# Substitutions in a nanobody against a Chitinophaga DinB-like protein

The target is a DinB-like domain-containing protein from Chitinophaga.

Target sequence, possibly a single domain: MLLAEGGNNSLLQGVTINENLFKESDKWFVMELLKWSERHFQFGYTPAYIPFFIERLRATAPRLDEMTVLVSEDLMEIREGGKWSVKEHIGHLSDIEILHDSRLEDLQSGHELRPGDPDNKATWAAHYNQYPINEMIYHFRQLRDNFIKRVEHFPVAVLEKKSLHPRLGQELSLADFLYFVAEHDNHHLTFIAALLRPYLP

Starting nanobody, numbered sequentially: QVQLQESGGGLVQAGGSLRLSCAASGSTSNIFAMGWYRQAPGKLRELVAAIRPGLPPIYADSVKGRFTISRDNAKNTVYLQMNSLKAEDTAVYYCNAKTYIGGLRLDYWGQGTQVTVSS

Predicted starting complex, target first:
């Protein structure tokens, strides 16, 4: 950022942003993260975007594996302030994948997407802190691989068919839906990264 | 199956040095990471240092500049050189090795070796 604010105060004095300040995750990671329910989406992606979104979806499980590979189990079970642990975020990705998979049927037919559970009762009921992280990531990877296979066999004739998202009040196609799933993945990856930062170099 | 044997722990005065060793045996060809973790009484187990082939070593902030991890691939052995030891380094140190089998990540742990730093 150039000095767009135009003042001569200490923040605007042309301080060169050194590489160390950009590498310190604490500065912008201490900002309050947006709630998923507050996200707004701009849809309208053509089928040409589908391969790009598929590669984002394919990357989530490897990213989870890399983020957690050196973290001990008990650190991933910590709940801060009544919020989800790392394990609960990962378990939720598996829970919601079932919904994503069922919504492929809705998209093929053009029917309104099945609603999710905004309270995520299934995630709380599953007691994910009791399970080994490696098995949880493996389970998610299997669900995601199956989801991607189903997307790759999606009928060409219905690729541009649109379904209403009941919470957003927006119509979306398969391409838009894959974008939405990829953004949901990124939401939880962001929260997981924030939770892990104090315990990793 | 991977078996890990730690050695080199003991009692040392603050400011001193120790070198830990961890020899891996068994089905070692699938090991993609080895490292050291430690656990002091009443605390969570924490990463100390890790090494992955082809990547720079990783260190906890609390030990950077004082500890060095290295690997002898011919012996399937990792070492932790611990210099400038402090009382807070007192803990049981565990060797860890990680493998993949069929896409499943597996962890193997040694029995642990005690490091005690006296003031």
């Amino acid at each position: 950022m150039l000095l767009a604010e135009g003042g001569n105060n200490s923040l605007l004095q042309g301080v060169t942003i050194n590489e160390n300040l950009f590498k310190e995750s604490d500065k912008w990671f201490v900002m309050e993260l947006l709630k998923w329910s507050e996200r707004h989406f701009q849809f309208g992606y053509t089928p040409a975007y589908i391969p790009f979104f598929i590669e984002r979806l394919r990357a989530t499980a490897p990213r989870l594996d890399e983020m957690t590979v050196l973290v001990s189990e008990d650190l991933m079970e910590i709940r801060e302030g009544g919020k989800w642990s790392v394990k609960e975020h990962i378990g939720h990705l598996s829970d919601i994948e079932i919904l994503h998979d069922s919504r492929l049927e809705d998209l093929q037919s053009g029917h309104e997407l099945r609603p999710g559970d905004p309270d995520n009762k299934a995630t709380w009921a599953a007691h994910y802190n009791q399970y080994p992280i490696n098995e949880m990531i493996y389970h998610f990877r299997q669900l995601r691989d199956n989801f991607i296979k189903r997307v790759e066999h999606f009928p060409v004739a219905v690729l541009e068919k649109k379904s209403l998202h009941p919470r957003l009040g927006q119509e979306l196609s398969l391409a838009d839906f894959l974008y939405f799933v990829a953004e949901h993945d990124n939401h939880h990856l962001t929260f997981i990264a924030a939770l892990l930062r104090p315990y990793l170099p | 199956q991977v078996q890990l044997q730690e050695s080199g722990g003991g009692l040392v005065q603050a400011g001193g040095s120790l070198r830990l060793s961890c020899a891996a045996s068994g089905s070692t060809s699938n090991i993609f990471a080895m490292g050291w973790y430690r656990q002091a009484p009443g605390k969570l187990r924490e990463l100390v240092a890790a090494i992955r082939p082809g990547l720079p070593p990783i260190y906890a902030d609390s030990v950077k500049g004082r500890f060095t991890i290295s690997r002898d691939n011919a012996k399937n052995t990792v070492y932790l050189q611990m210099n400038s030891l402090k009382a807070e380094d007192t803990a049981v140190y565990y060797c860890n090795a990680k493998t993949y089998i069929g896409g499943l990540r597996l962890d193997y742990w040694g029995q642990g070796t005690q490091v005690t730093v006296s003031s």

None of these binders has been made or assayed, so all structures and effects on binding are predictions.

## Round 1: R52A/G103I

Problem: What does R52A/G103I do to the starting nanobody?

Solution: It is expected to reduce affinity greatly. Alanine cannot form the salt bridge between CDR2 Arg52 and target Glu66, while isoleucine adds branched bulk where CDR3 Gly103 grazes target Tyr138. No reliable pose emerges, and either substitution could be responsible.

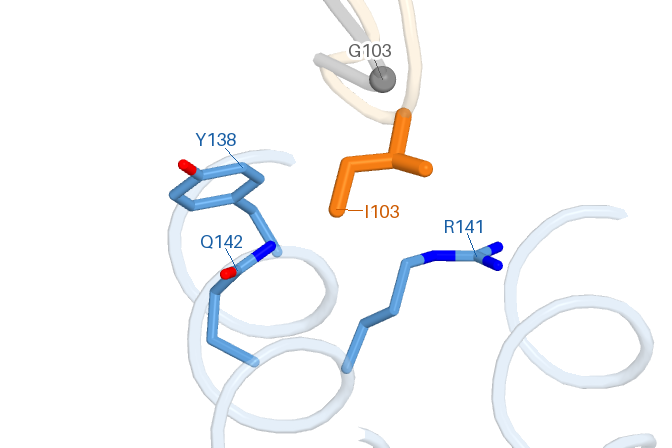
G103I near target Tyr138, Arg141 and Gln142, with the old side chain gray, the new one orange and target residues blue. Only one of the repeated predictions is pictured each time, with dashes for its possible hydrogen bonds; only those that persist from model to model count as bonds in the text.

## Round 2: K98F/G102F

Problem: How does K98F/G102F in CDR3 affect binding?

Solution: Computed binding goes down sharply, leaving the pose uncertain. In the parent sequence, Lys98 hydrogen-bonds to the backbone of target Val69 and packs against Val69 and Leu70. Phenylalanine cannot donate that bond, and a second ring replacing Gly102, which skims target Tyr138, may constrain the loop.

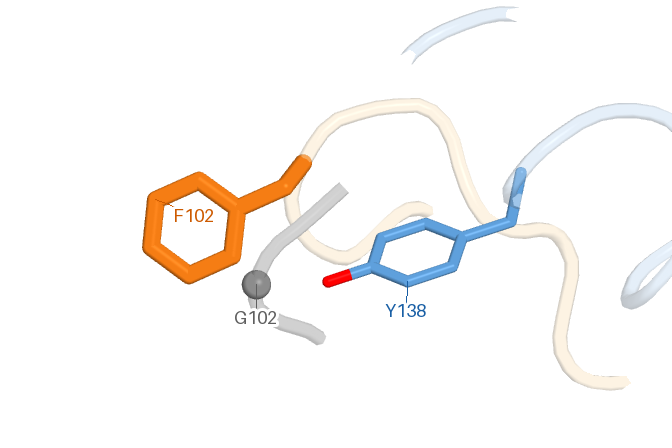
G102F beside target Tyr138, overlaid on the parent's pose.

## Round 3: F32Y/Y59F

Problem: What follows from exchanging aromatic residues with F32Y/Y59F?

Solution: Predicted affinity is much lower, with no dependable placement. CDR1 Phe32 rests on target Val69, where an added hydroxyl may be awkward to bury. CDR2 Tyr59, which loses its hydroxyl, only brushes target Pro201. The two effects cannot be separated.

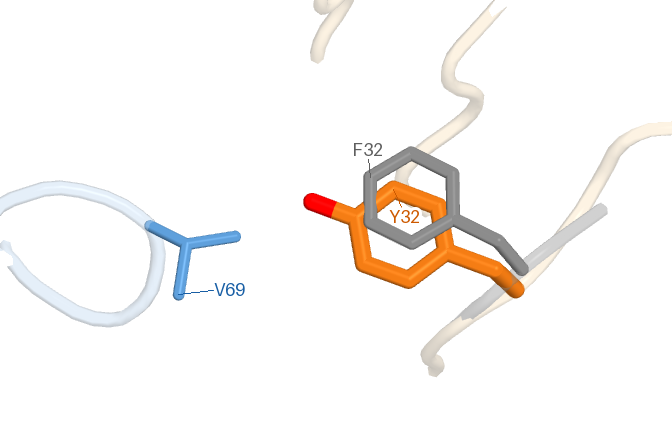
F32Y next to target Val69.

## Round 4: K98V

Problem: What does K98V do on its own?

Solution: It is predicted to weaken binding severely, and the complex cannot be modelled with confidence. Valine is short and has no amino group. This suggests that the binder depends on lysine's reach to target Val69 and Leu70, its backbone hydrogen bond, or both.

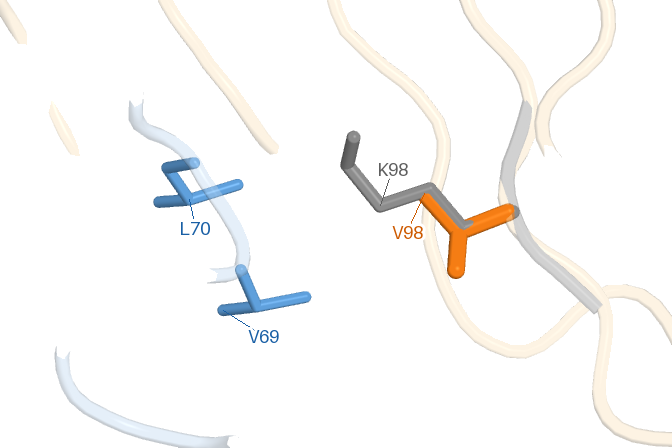
K98V with target Val69 and Leu70, overlaid on the parent's pose.

## Round 5: Y59D/L104Y

Problem: How does Y59D/L104Y compare with the parent sequence?

Solution: Computed binding falls steeply, and no clear pose remains. CDR3 Leu104 lies against Asn134 and Tyr138 on a target helix, where a larger ring may fit poorly. Aspartate at binder position 59 also brings charge near target Pro201, so the cause is unresolved.

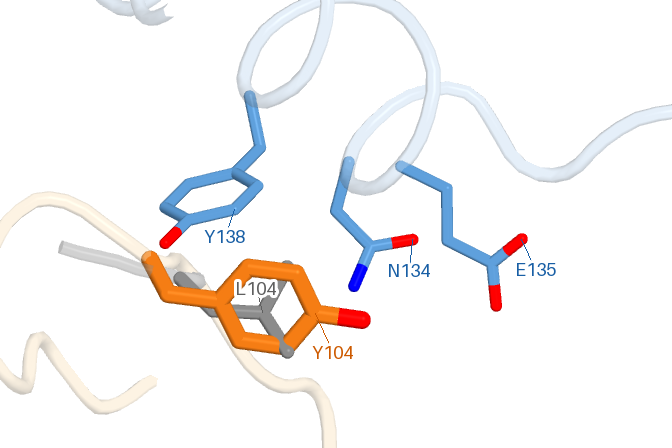
L104Y among target Asn134, Glu135 and Tyr138.

## Round 6: Y100F/L104F

Problem: What happens when Y100F/L104F puts two phenylalanines in CDR3?

Solution: The pair is expected to reduce affinity substantially, with no trustworthy pose. Tyr100 packs against and hydrogen-bonds to target Asp65, and phenylalanine lacks the hydroxyl for that bond. A ring at binder position 104 could also disturb leucine's fit against target Asn134 and Tyr138.

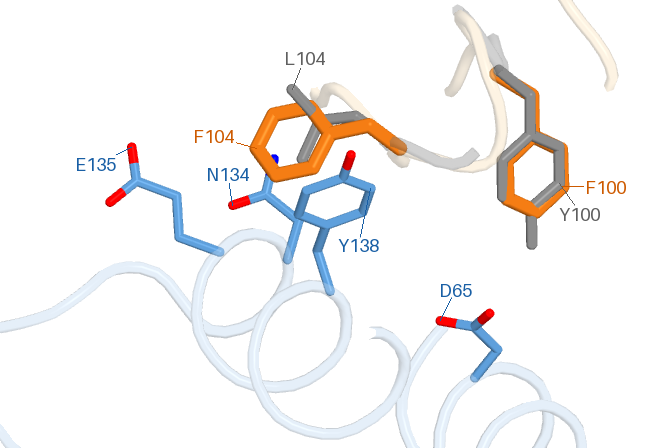
Y100F/L104F with target Asp65, Asn134, Glu135 and Tyr138.

## Round 7: G103L

Problem: What is the effect of G103L in CDR3?

Solution: It is expected to enhance affinity. Where glycine hardly meets target Tyr138, leucine packs against both Tyr138 and Arg141, probably covering nonpolar parts of their side chains. The isoleucine in round 1 came with R52A, so it offers no clean comparison. G103L joins the parent sequence.

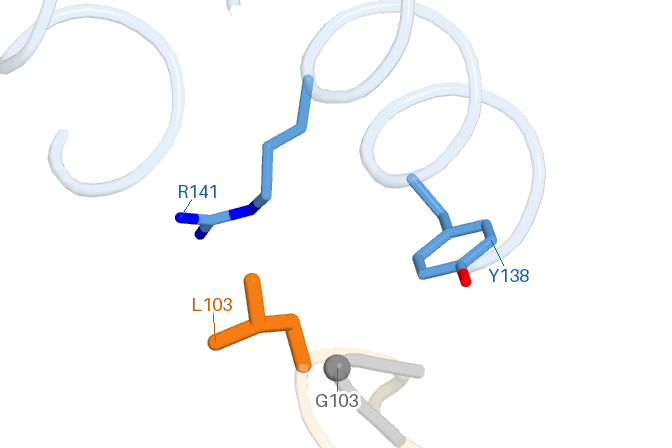
G103L beside target Tyr138 and Arg141.

## Round 8: A50I/Y100H

Problem: How does the updated parent sequence respond to A50I/Y100H?

Solution: Predicted affinity is far lower, and the binding mode becomes unclear. CDR2 Ala50 already touches Leu70 in a target loop, so isoleucine may crowd it. Histidine, shorter than Tyr100, may also miss the hydrogen bond to target Asp65.

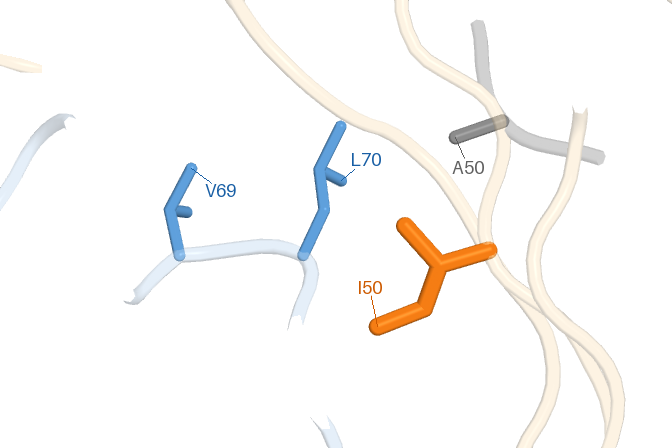
A50I near target Val69 and Leu70.

## Round 9: I58V/I101E

Problem: What comes of combining I58V/I101E?

Solution: Computed binding goes up. In CDR2, Val58 keeps isoleucine's packing against target Leu70 and Pro201, while CDR3 position 101 makes no lasting contact as either residue. The contacts do not explain the gain. Both substitutions enter the parent sequence.

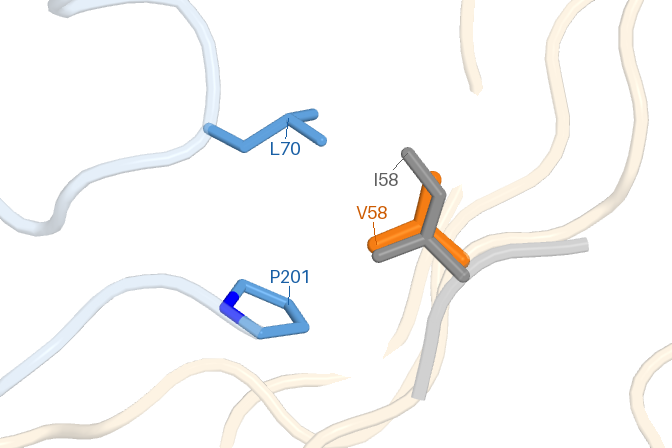
I58V with target Leu70 and Pro201.

## Round 10: S29D/P53T

Problem: How does S29D/P53T, spanning CDR1 and CDR2, fare?

Solution: It is predicted to strengthen binding. Neither position steadily touches the target before or after, and binder Val58 loses its packing against target Leu70. Altered loop shape or charge might contribute, but the contacts give no reason. Both are carried forward.

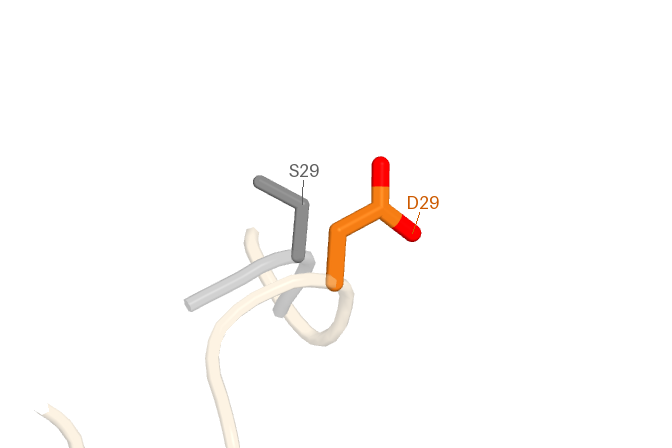
S29D, with no target residue close enough to be drawn.

## Round 11: K98L/L103M

Problem: What does K98L/L103M in CDR3 do?

Solution: Computed binding drops heavily, without a credible pose. Like valine and phenylalanine, leucine cannot replace the hydrogen bond from Lys98 to the target Val69 backbone. That may be enough to explain the loss, although methionine also replaces the leucine resting on target Tyr138 and Arg141.

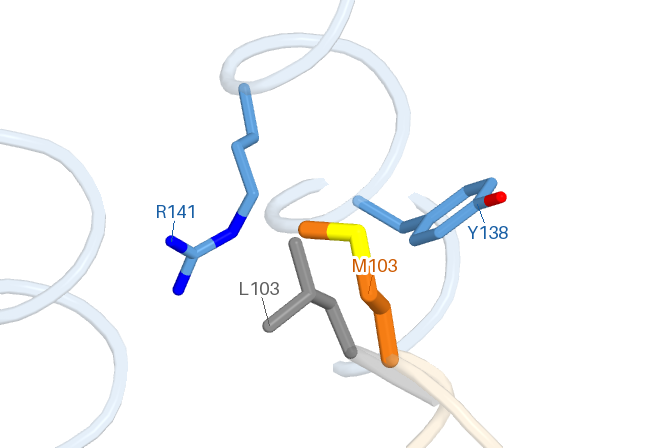
L103M near target Tyr138 and Arg141, overlaid on the parent's pose.

## Round 12: L104I/R105Y

Problem: How do the CDR3 neighbors L104I/R105Y change binding?

Solution: Predicted affinity is much lower, and placement is unreliable. On the target, binder Arg105 forms a salt bridge with Asp65, hydrogen-bonds to the Asp65 backbone and Thr68, and packs against Val69; its own backbone bonds to Asn134. Tyrosine is unlikely to reproduce this network. Isoleucine may also alter packing against target Asn134 and Tyr138.

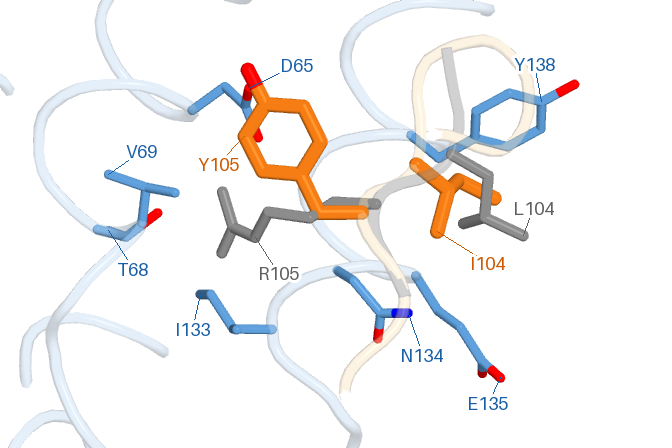
L104I/R105Y overlaid on the parent's pose, with target residues including Asp65, Thr68, Asn134 and Tyr138.

## Round 13: Y59S/R105Y

Problem: What is the result of Y59S/R105Y?

Solution: The pair is predicted to weaken binding greatly, again with no settled pose. Binder Tyr59 has only a glancing contact with target Pro201. Losing the Arg105 network around target Asp65 is the likelier cause, though R105Y is never tried alone.

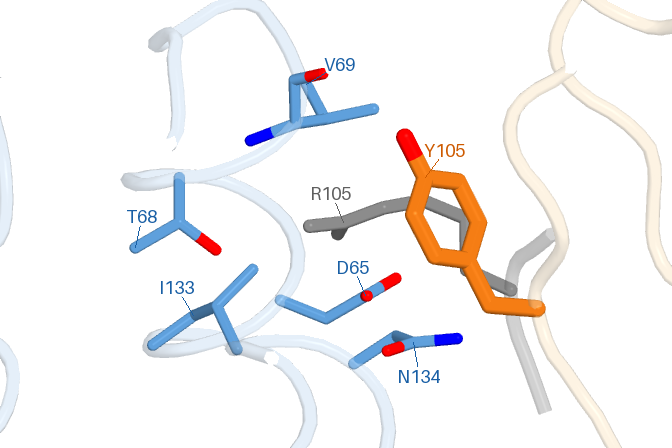
R105Y overlaid on the parent's pose, near target Asp65, Thr68, Val69 and Asn134.

## Round 14: Y100N/L104W

Problem: Where does Y100N/L104W leave the binder?

Solution: It is expected to reduce affinity sharply, leaving the pose in doubt. Asparagine can hydrogen-bond but may fall short of target Asp65, and tryptophan may be too bulky against target Asn134 and Tyr138. Neither effect is isolated.

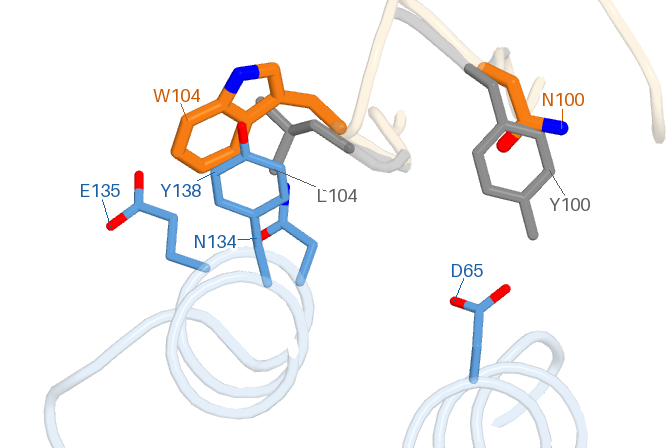
Y100N/L104W overlaid on the parent's pose, with target Asp65, Asn134, Glu135 and Tyr138.

## Round 15: L106Y

Problem: What does L106Y in CDR3 do by itself?

Solution: Computed binding goes down. Tyrosine, like leucine, only grazes target Asn134, while binder Leu104 loses its packing against that residue. The ring may shift the loop without adding a useful contact.

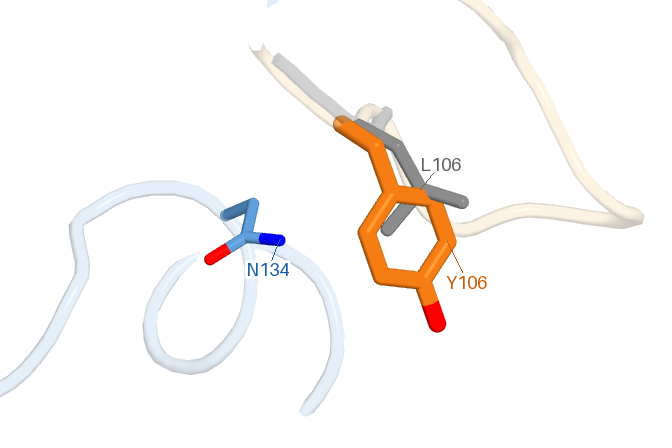
L106Y beside target Asn134.

## Round 16: R52F

Problem: How does R52F in CDR2 affect binding?

Solution: Predicted affinity is lower. Phenylalanine packs against target Val69 and Leu70, but the salt bridge to target Glu66 disappears, and binder Ala50 loses its contact with Leu70. The new packing apparently does not make up for these losses.

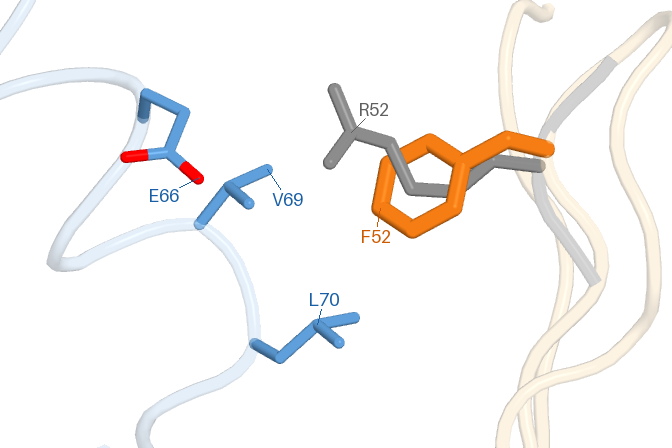
R52F with target Glu66, Val69 and Leu70.

## Round 17: F32K/Y59G

Problem: What effect does F32K/Y59G have?

Solution: It is predicted to weaken binding. Binder Lys32 has no stable contact where phenylalanine covers target Val69, while Gly59 skims target Pro201 as tyrosine does. Lost hydrophobic packing is a plausible cause, although glycine could also loosen CDR2.

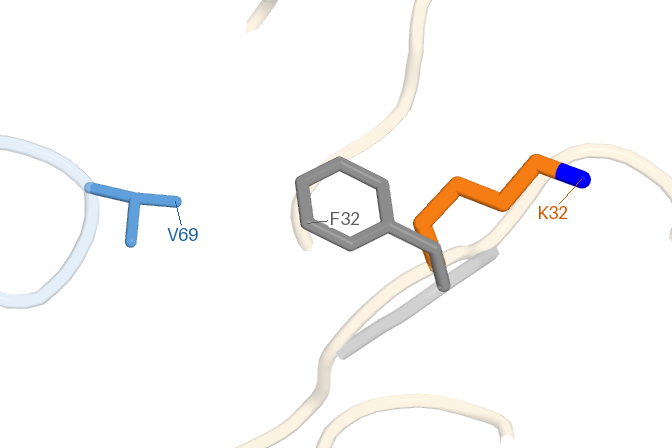
F32K near target Val69.

## The final design

The best design carries S29D/P53T/I58V/I101E/G103L. Its predicted affinity is far higher than that of the starting nanobody, and the modelled interface is moderately confident.

Final sequence: QVQLQESGGGLVQAGGSLRLSCAASGSTDNIFAMGWYRQAPGKLRELVAAIRTGLPPVYADSVKGRFTISRDNAKNTVYLQMNSLKAEDTAVYYCNAKTYEGLLRLDYWGQGTQVTVSS

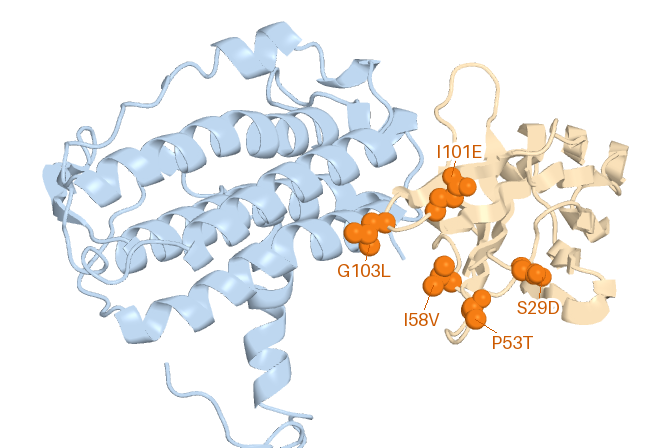
The final complex, with the target pale blue, the binder pale orange and side chains that differ from the start as orange spheres.

## What this target wants

The predictions favor long polar side chains in the binder facing target residues 65 to 69: Arg105 and Tyr100 for Asp65, Arg52 for Glu66, and Lys98 for the Val69 backbone.

They also favor hydrophobic cover around target Val69 and Leu70, from Phe32, a small Ala50, and framework Tyr37 and Leu47. Framework Leu44 packs against target Asp74, Leu75 and Ile78, and the Arg45 backbone bonds to target Ser72 and Asp74, although no round varies the framework.

Against the target helix bearing Asn134, Tyr138 and Arg141, leucines at binder positions 103 and 104 are preferred, with G103L the only gain traced to a single substitution. Asp29/Thr53 and Val58/Glu101 help as pairs, for unclear reasons.

The predictions argue against valine at binder position 98, phenylalanine at 52 and tyrosine at 106. With less certainty, because the evidence comes from paired substitutions, they also discourage aromatic rings at 104, extra bulk at 50, and replacing Phe32, Tyr100 or Arg105.